Nanobody swaps against a Vibrio response regulator

The target was a response regulator from Vibrio, possibly a single domain of the protein. The site lay along a partly hydrophobic helix near the N-terminus and spread onto neighboring loops rich in charged residues.

Target sequence: NKRTIMVVDDNESLRKFTAMLLEKQGFEVIQTEDGQQAISALDTNDIDLILMDIEMPVMDGVETSRRIRVSNKPYASVPIIAHTGDSSPVTLDKIGSSGMSDFIVKPADKNRLFDKIANWI

Starting nanobody sequence: EVQLVESGGGLVQPGGSLRLSCAASDYTSSIYLMGWYRQAPGKGREFVAAINFDGSTAYADSVKGRFTISRDNSKNTVYLQMNSLRAEDTAVYYCAAVTLRNFSKDYWGQGTQVTVSS

Structures and outcomes alike were computed, and no binding was measured. Numbering runs sequentially along each chain and follows no antibody scheme.

At the start, binder CDR1, CDR2 and framework residues covered the target helix around Leu14, Phe17 and Met20. CDR2 also reached the target's Pro107 loop, and CDR3 met target Asn11 at the head of the helix. Each candidate was built on the current lead, initially the starting nanobody, and compared with it.

The binder was first changed by F53V+D54P, and predicted binding was impaired. In CDR2, Phe53 had rested against target Pro107, Ala108 and Asp109, whereas valine only grazed Pro107. Proline removed the like-charge pairing of binder Asp54 with target Asp109, but gave up a hydrogen bond to the target Lys110 backbone. The losses may have outweighed the electrostatic relief.

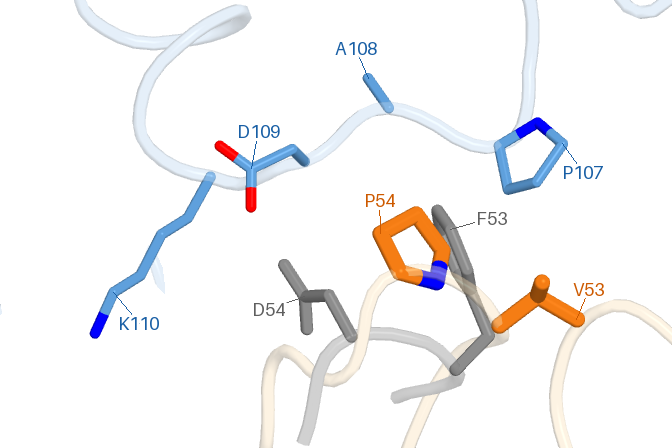
F53V+D54P beside target Pro107 to Lys110, with old side chains in gray, new ones in orange and target residues in blue. Only one of the repeated predictions is pictured each time, with dashes for its possible hydrogen bonds; only those that persist from model to model count as bonds in the text.

Carrying L33D+S56T, the binder was predicted to be far weaker than the current lead. CDR1 Leu33 had covered target Ser13, Leu14 and Phe17, and CDR2 Ser56 had touched target Lys110. The candidate could not be placed reliably. Burying a carboxylate against that greasy patch was a plausible cause, though the swaps were not separated.

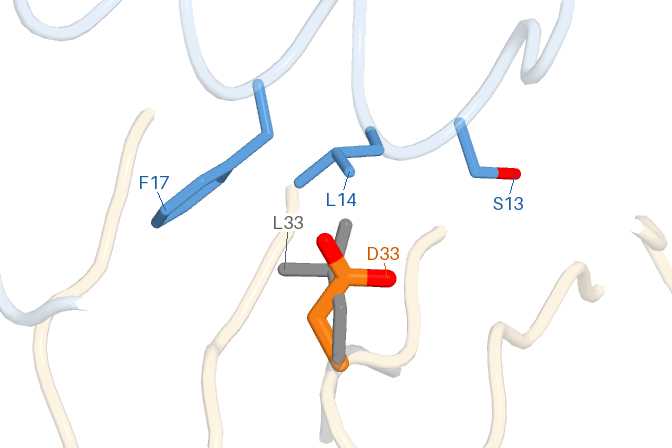
L33D with target Ser13, Leu14 and Phe17.

L33N+S56K, at the same positions, strongly disfavored modelled binding. Again no dependable arrangement emerged. Asparagine is neutral, so losing leucine's hydrophobic surface may have mattered more than charge at binder position 33. The new lysine could also have been repelled by target Lys110.

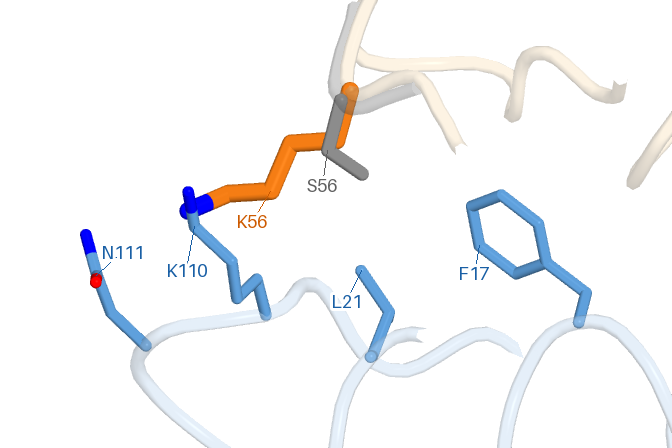
S56K laid onto the earlier design's pose, with target Phe17, Leu21, Lys110 and Asn111.

Where F53I+F103G was made, predicted affinity slipped. Binder Ile53 kept no lasting hold on the target's Pro107 loop. CDR3 Phe103 had leaned on target Gly85 and Lys106 while its backbone bonded to Asn11; glycine merely brushed target Glu55. Binder Ser104 took over the Asn11 bond, which left lost aromatic surface as a likely cost.

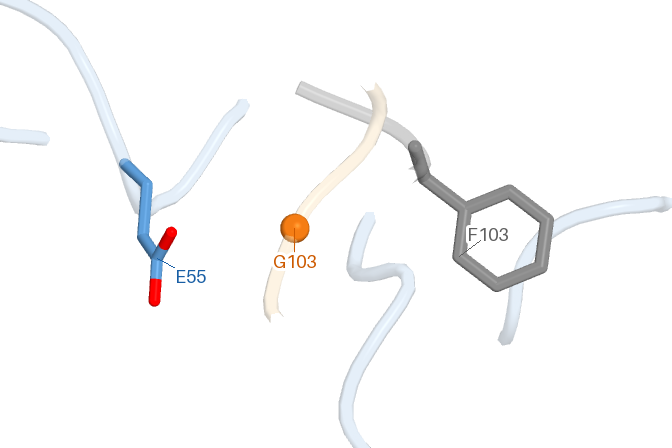
F103G near target Glu55, with the old binder laid onto the new pose.

Introducing N52D+D106N increased computed affinity, and this candidate became the current lead. CDR2 Asp52 lay against target Phe17 as asparagine had. CDR3 Asp106 had bonded to the start of the target helix, but close to its acidic Glu12. Asn106 hydrogen-bonded to target Asn11 and Ser13 without that repulsion, a possible source of the gain. Elsewhere, binder Tyr37 gained a bond to target Ser13 and the binder Thr57 backbone one to target Lys24, while CDR2 loosened from target Lys110.

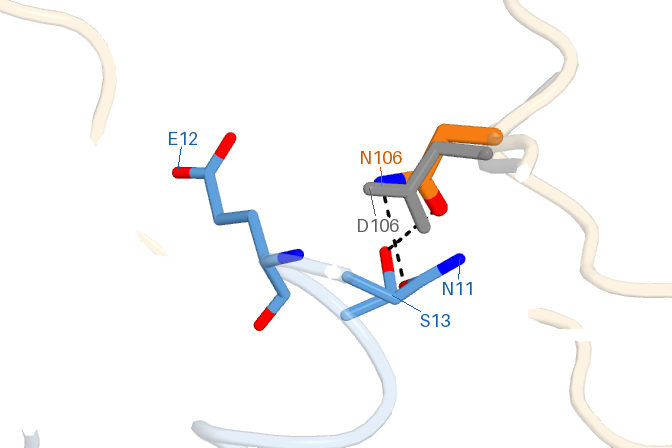
D106N with target Asn11, Glu12 and Ser13.

The Y32K+D52Y candidate was predicted to bind much less tightly than the current lead. CDR1 Tyr32 had spanned target Leu14, Lys106 and Pro107, and lysine kept only Pro107. Binder Tyr52 retained target Phe17 and added a bond to the Ala108 backbone. That apparently could not offset a lost ring and a positive charge near target Lys106, although the added bulk may itself have hurt.

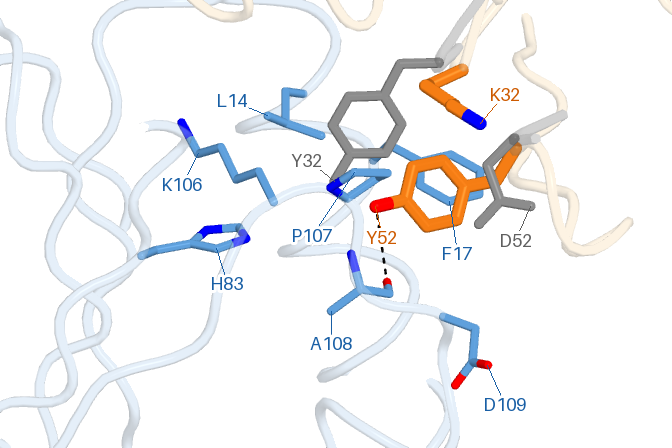
Y32K+D52Y with target Leu14, Phe17 and Lys106 to Asp109.

The swaps S56N+F103G were followed by a decline in expected binding. Binder Asn56 hydrogen-bonded to target Lys110, and the Gly103 backbone to target Glu55. However, the ring's contacts with target Leu14, Gly85 and Lys106 vanished, along with the backbone bond to Asn11. Both glycine candidates suggested that binder position 103 benefited from a side chain.

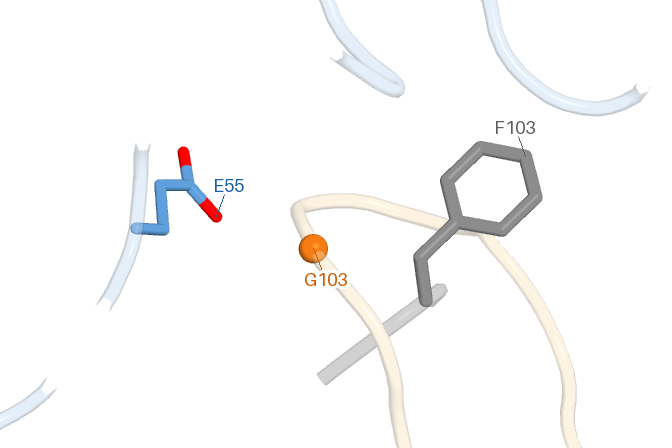
F103G and target Glu55, with the old binder superposed on the new pose.

With D54F+F103E, the binder was modelled as stronger, and both swaps were kept. Binder Phe54 replaced an acid beside target Asp109 with a ring lying across Pro107, Ala108 and Asp109, as its neighbor Phe53 withdrew. Binder Glu103 kept the backbone bond to target Asn11 and formed a salt bridge with Lys106, despite approaching target Asp53. Either swap could have improved the match to this surface.

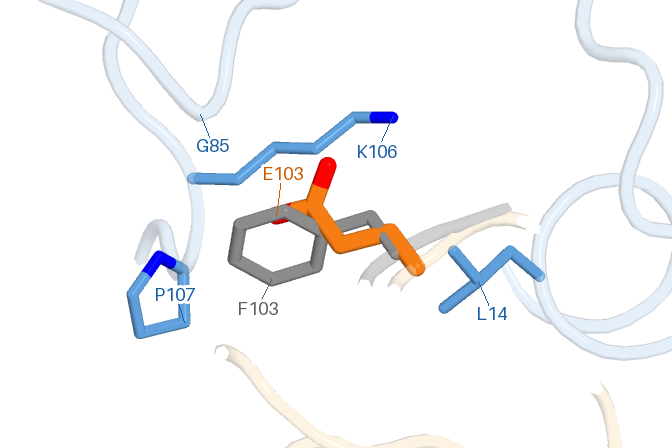
F103E with target Leu14, Gly85, Lys106 and Pro107.

F53I+L100V, in CDR2 and CDR3, favored predicted binding and gave the new current lead. Ile53 reached target Pro107, where Phe53 no longer had a stable contact, and Val100 preserved leucine's contact with that proline. Binder Glu103 traded its salt bridge for contact with target Leu14 and a bond to the Gly85 backbone. F53I had earlier appeared in a weaker candidate, so its value may have depended on its neighbors.

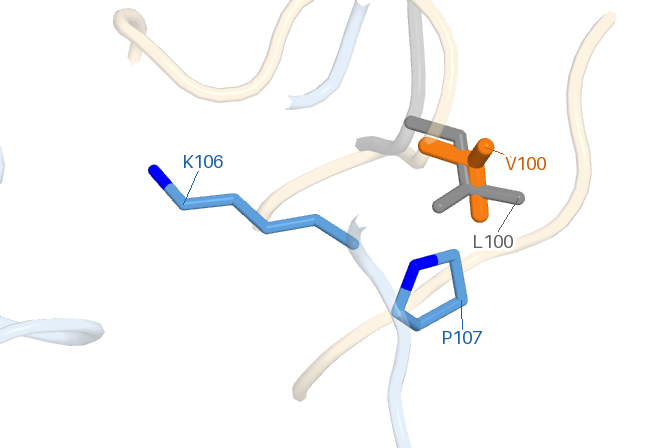
L100V with target Lys106 and Pro107.

Where S56N+N102G was made, computed affinity was roughly preserved, and the current lead stayed. Binder Asn56 hydrogen-bonded to target Asp109, and Gly102 paired backbones with target Gly85, where the old residues had contributed little. Binder Leu33 and Val98 lost target Leu14, perhaps cancelling those gains.

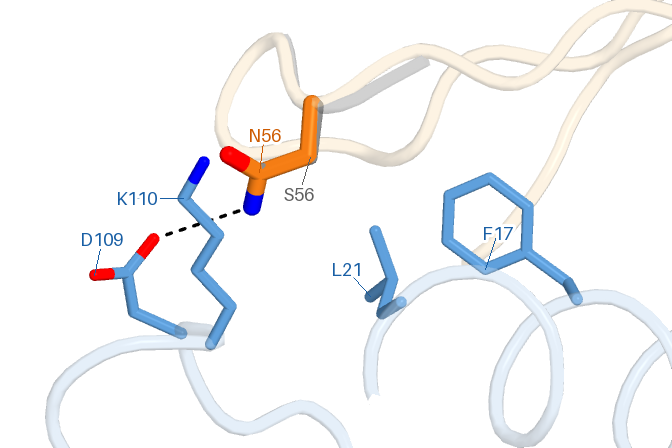
S56N with target Phe17, Leu21, Asp109 and Lys110.

Introducing K105S+N106F sharply decreased predicted affinity. Binder position 105 only skimmed target Asn11 either way. Phe106, however, could not reproduce asparagine's hydrogen bonds to target Asn11 and Ser13, and binder Glu103 lost its Asn11 bond too. The polar head of the helix seemed a poor home for a large ring.

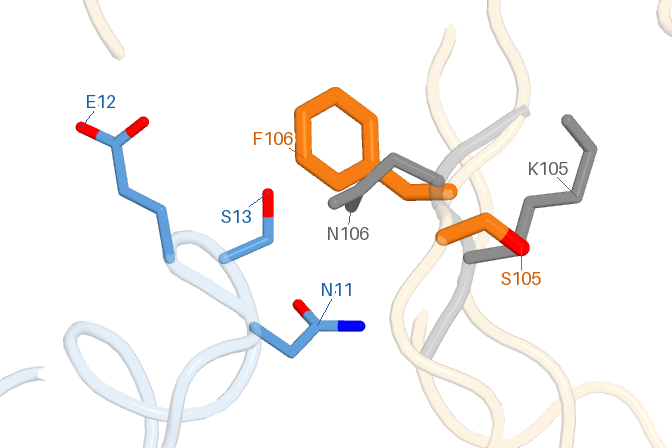
K105S+N106F with target Asn11, Glu12 and Ser13.

The S56P+V100I candidate was expected to bind less tightly than the current lead. Binder Pro56 settled against target Lys110, which serine had scarcely reached, and Ile100 kept target Pro107. The contacts did not explain the decline.

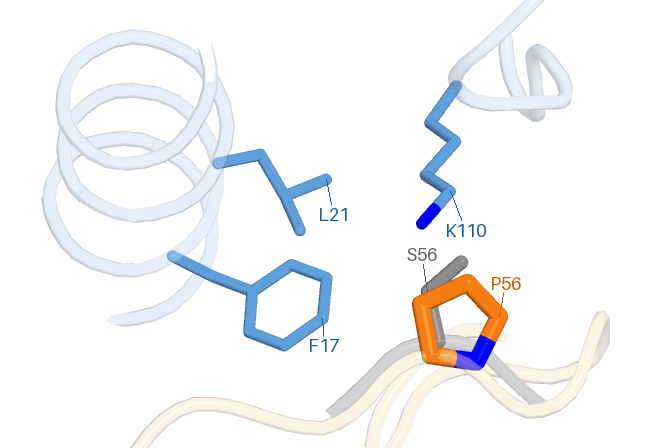
S56P with target Phe17, Leu21 and Lys110.

CDR2 was changed by S56V+T57W, and modelled binding weakened. Val56 gained contact with target Leu21 and Lys110. Trp57 sat only loosely over the helix, and the backbone bond from Thr57 to target Lys24 was gone. The extra hydrophobic surface apparently did not repay that loss.

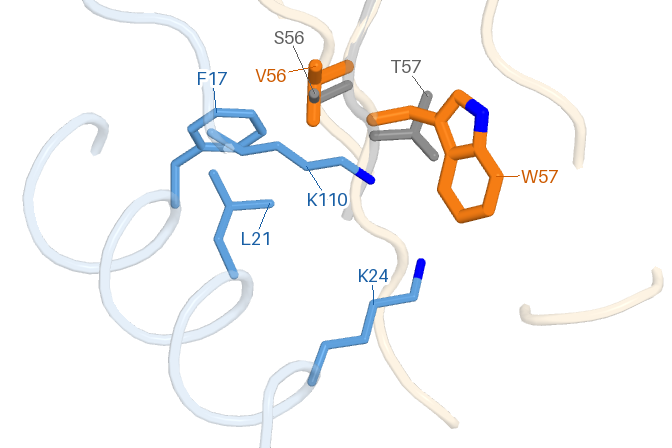
S56V+T57W with target Phe17, Leu21, Lys24 and Lys110.

Carrying Y32H+F54L, the binder was predicted to be much weaker. Its His32 retained target Pro107 but lost Leu14 and Lys106, while Leu54 retained target Asp109 but lost Pro107 and Ala108. The smaller side chains probably left the loop poorly covered.

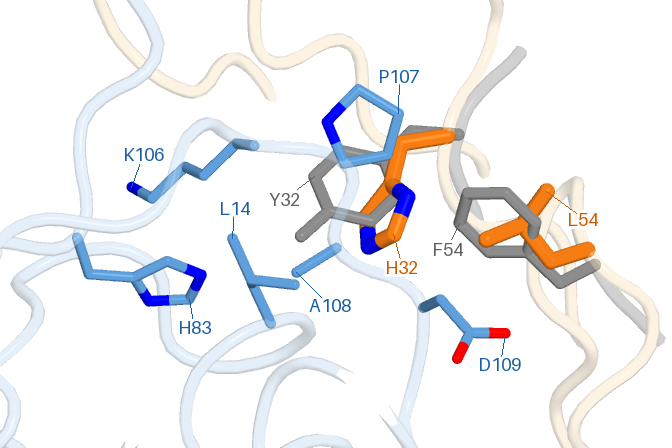
Y32H+F54L with target Leu14, His83 and Lys106 to Asp109.

A58L+N106D heavily disfavored computed binding. CDR2 Leu58 added target Leu21 to alanine's contacts with Phe17 and Met20, yet binder Thr57 lost target Lys24, and binder Leu33 and Val98 lost target Leu14. The larger residue may have wedged the surfaces apart. Binder Asp106 kept the bonds to target Asn11 and Ser13, but restored a negative charge in an acidic neighborhood.

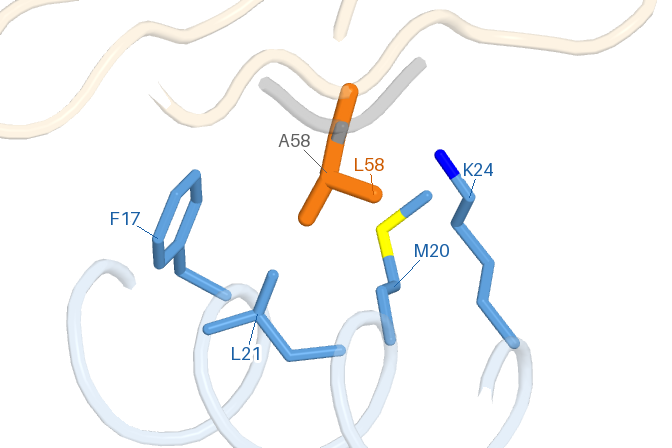
A58L with target Phe17, Met20, Leu21 and Lys24.

Where F54R+K105Y was made, predicted affinity fell steeply. Binder Arg54 touched target Asp109 without forming a salt bridge and left Pro107 and Ala108. Binder Tyr105 stayed as marginal to target Asn11 as lysine had been. Contact with target Leu14 also thinned. An opposite charge appeared to be no substitute for the ring.

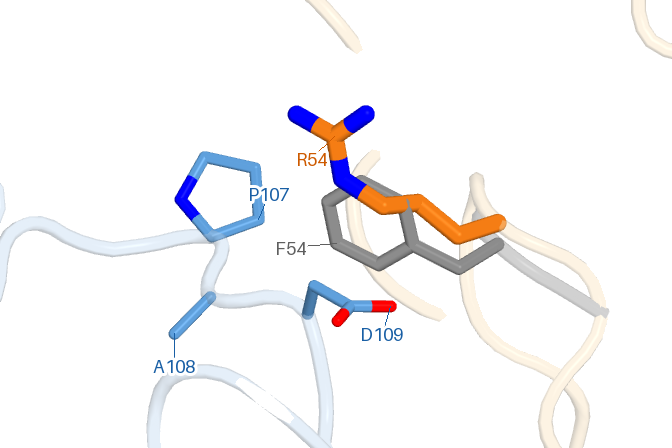
F54R with target Pro107, Ala108 and Asp109.

Introducing F54N+S56G greatly decreased modelled affinity. Binder Asn54 reached only target Asp109, Gly56 just brushed target Phe17, and Thr57 lost its bond to target Lys24. The salt bridge from binder Glu103 to target Lys106 returned, but seemingly could not make up for a looser CDR2.

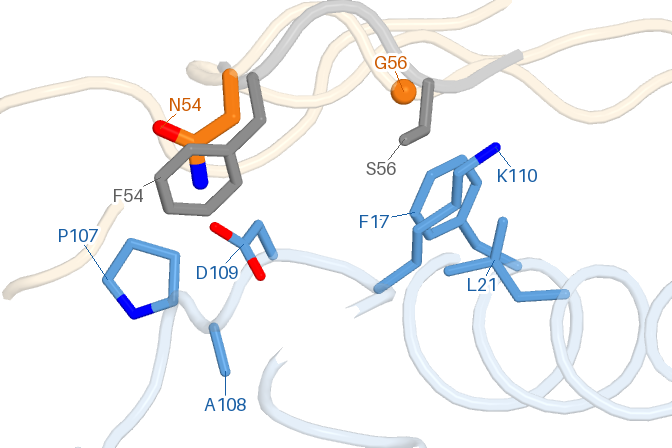
F54N+S56G with target Phe17, Leu21 and Pro107 to Lys110.

The A50Y+F54K candidate was predicted to bind far less tightly. CDR2 Tyr50 kept alanine's contact with target Phe17 and added a hydrogen bond to Ser13, while binder Lys54 held only target Asp109. CDR3 also lost contacts with target Leu14 and Lys106. Crowding by tyrosine was possible, but the result resembled every other removal of binder Phe54.

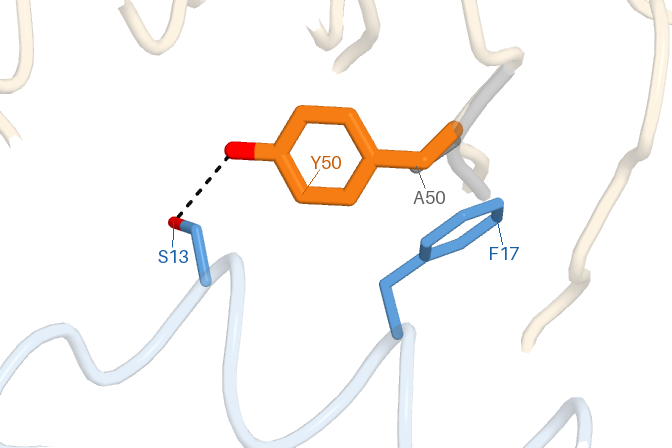
A50Y with target Ser13 and Phe17.

The binder was changed by Y32S+S104E, with about no net effect on predicted binding, and neither swap was kept. Ser32 gave up target Leu14 and Lys106. CDR3 Glu104, replacing a peripheral serine, picked up both and formed a salt bridge with the lysine. This may have compensated, despite nearby target Asp9, Asp10 and Asp53 and the loss of binder Glu103's bond to target Asn11.

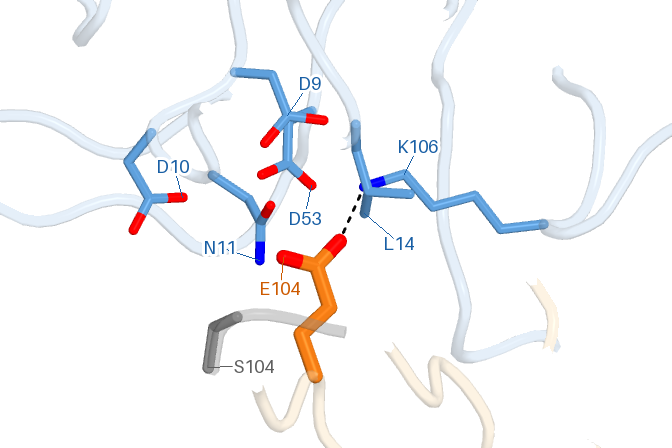
S104E with target Asp9, Asp10, Asn11, Leu14, Asp53 and Lys106.

The best design overall carried N52D+F53I+D54F+L100V+F103E+D106N. It was predicted to bind far better than the starting nanobody, and its interface was modelled with confidence.

Final sequence: EVQLVESGGGLVQPGGSLRLSCAASDYTSSIYLMGWYRQAPGKGREFVAAIDIFGSTAYADSVKGRFTISRDNSKNTVYLQMNSLRAEDTAVYYCAAVTVRNESKNYWGQGTQVTVSS

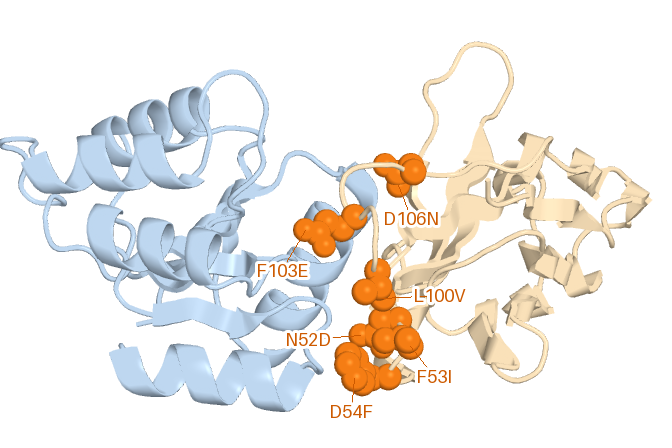
The final complex, with the target in pale blue, the binder in pale orange and side chains that differ from the start as orange spheres.

The predictions favored hydrophobic cover for the target helix, with binder Leu33, Phe47, Ala50, Ala58 and Val98 spread over target Leu14, Phe17 and Met20. At the target's Pro107 loop they favored phenylalanine at binder position 54, supported by Tyr32 and the branched Ile53 and Val100. Polar anchors came from neutral binder Asn106 at target Asn11 and Ser13, binder Glu103 at target Asn11 and Gly85, and the binder Thr57 backbone at target Lys24.

Because swaps came in pairs, each single-position preference remained an inference. On the binder, the predictions argued against polar residues at 33, bulk at 50, 57 or 58, glycine at 103, an acid or a ring at 106, and every tested replacement of Phe54. Changing Ser56 never accompanied a gain, and losing Tyr32 was tolerated only when another side chain took up its contacts with target Leu14 and Lys106.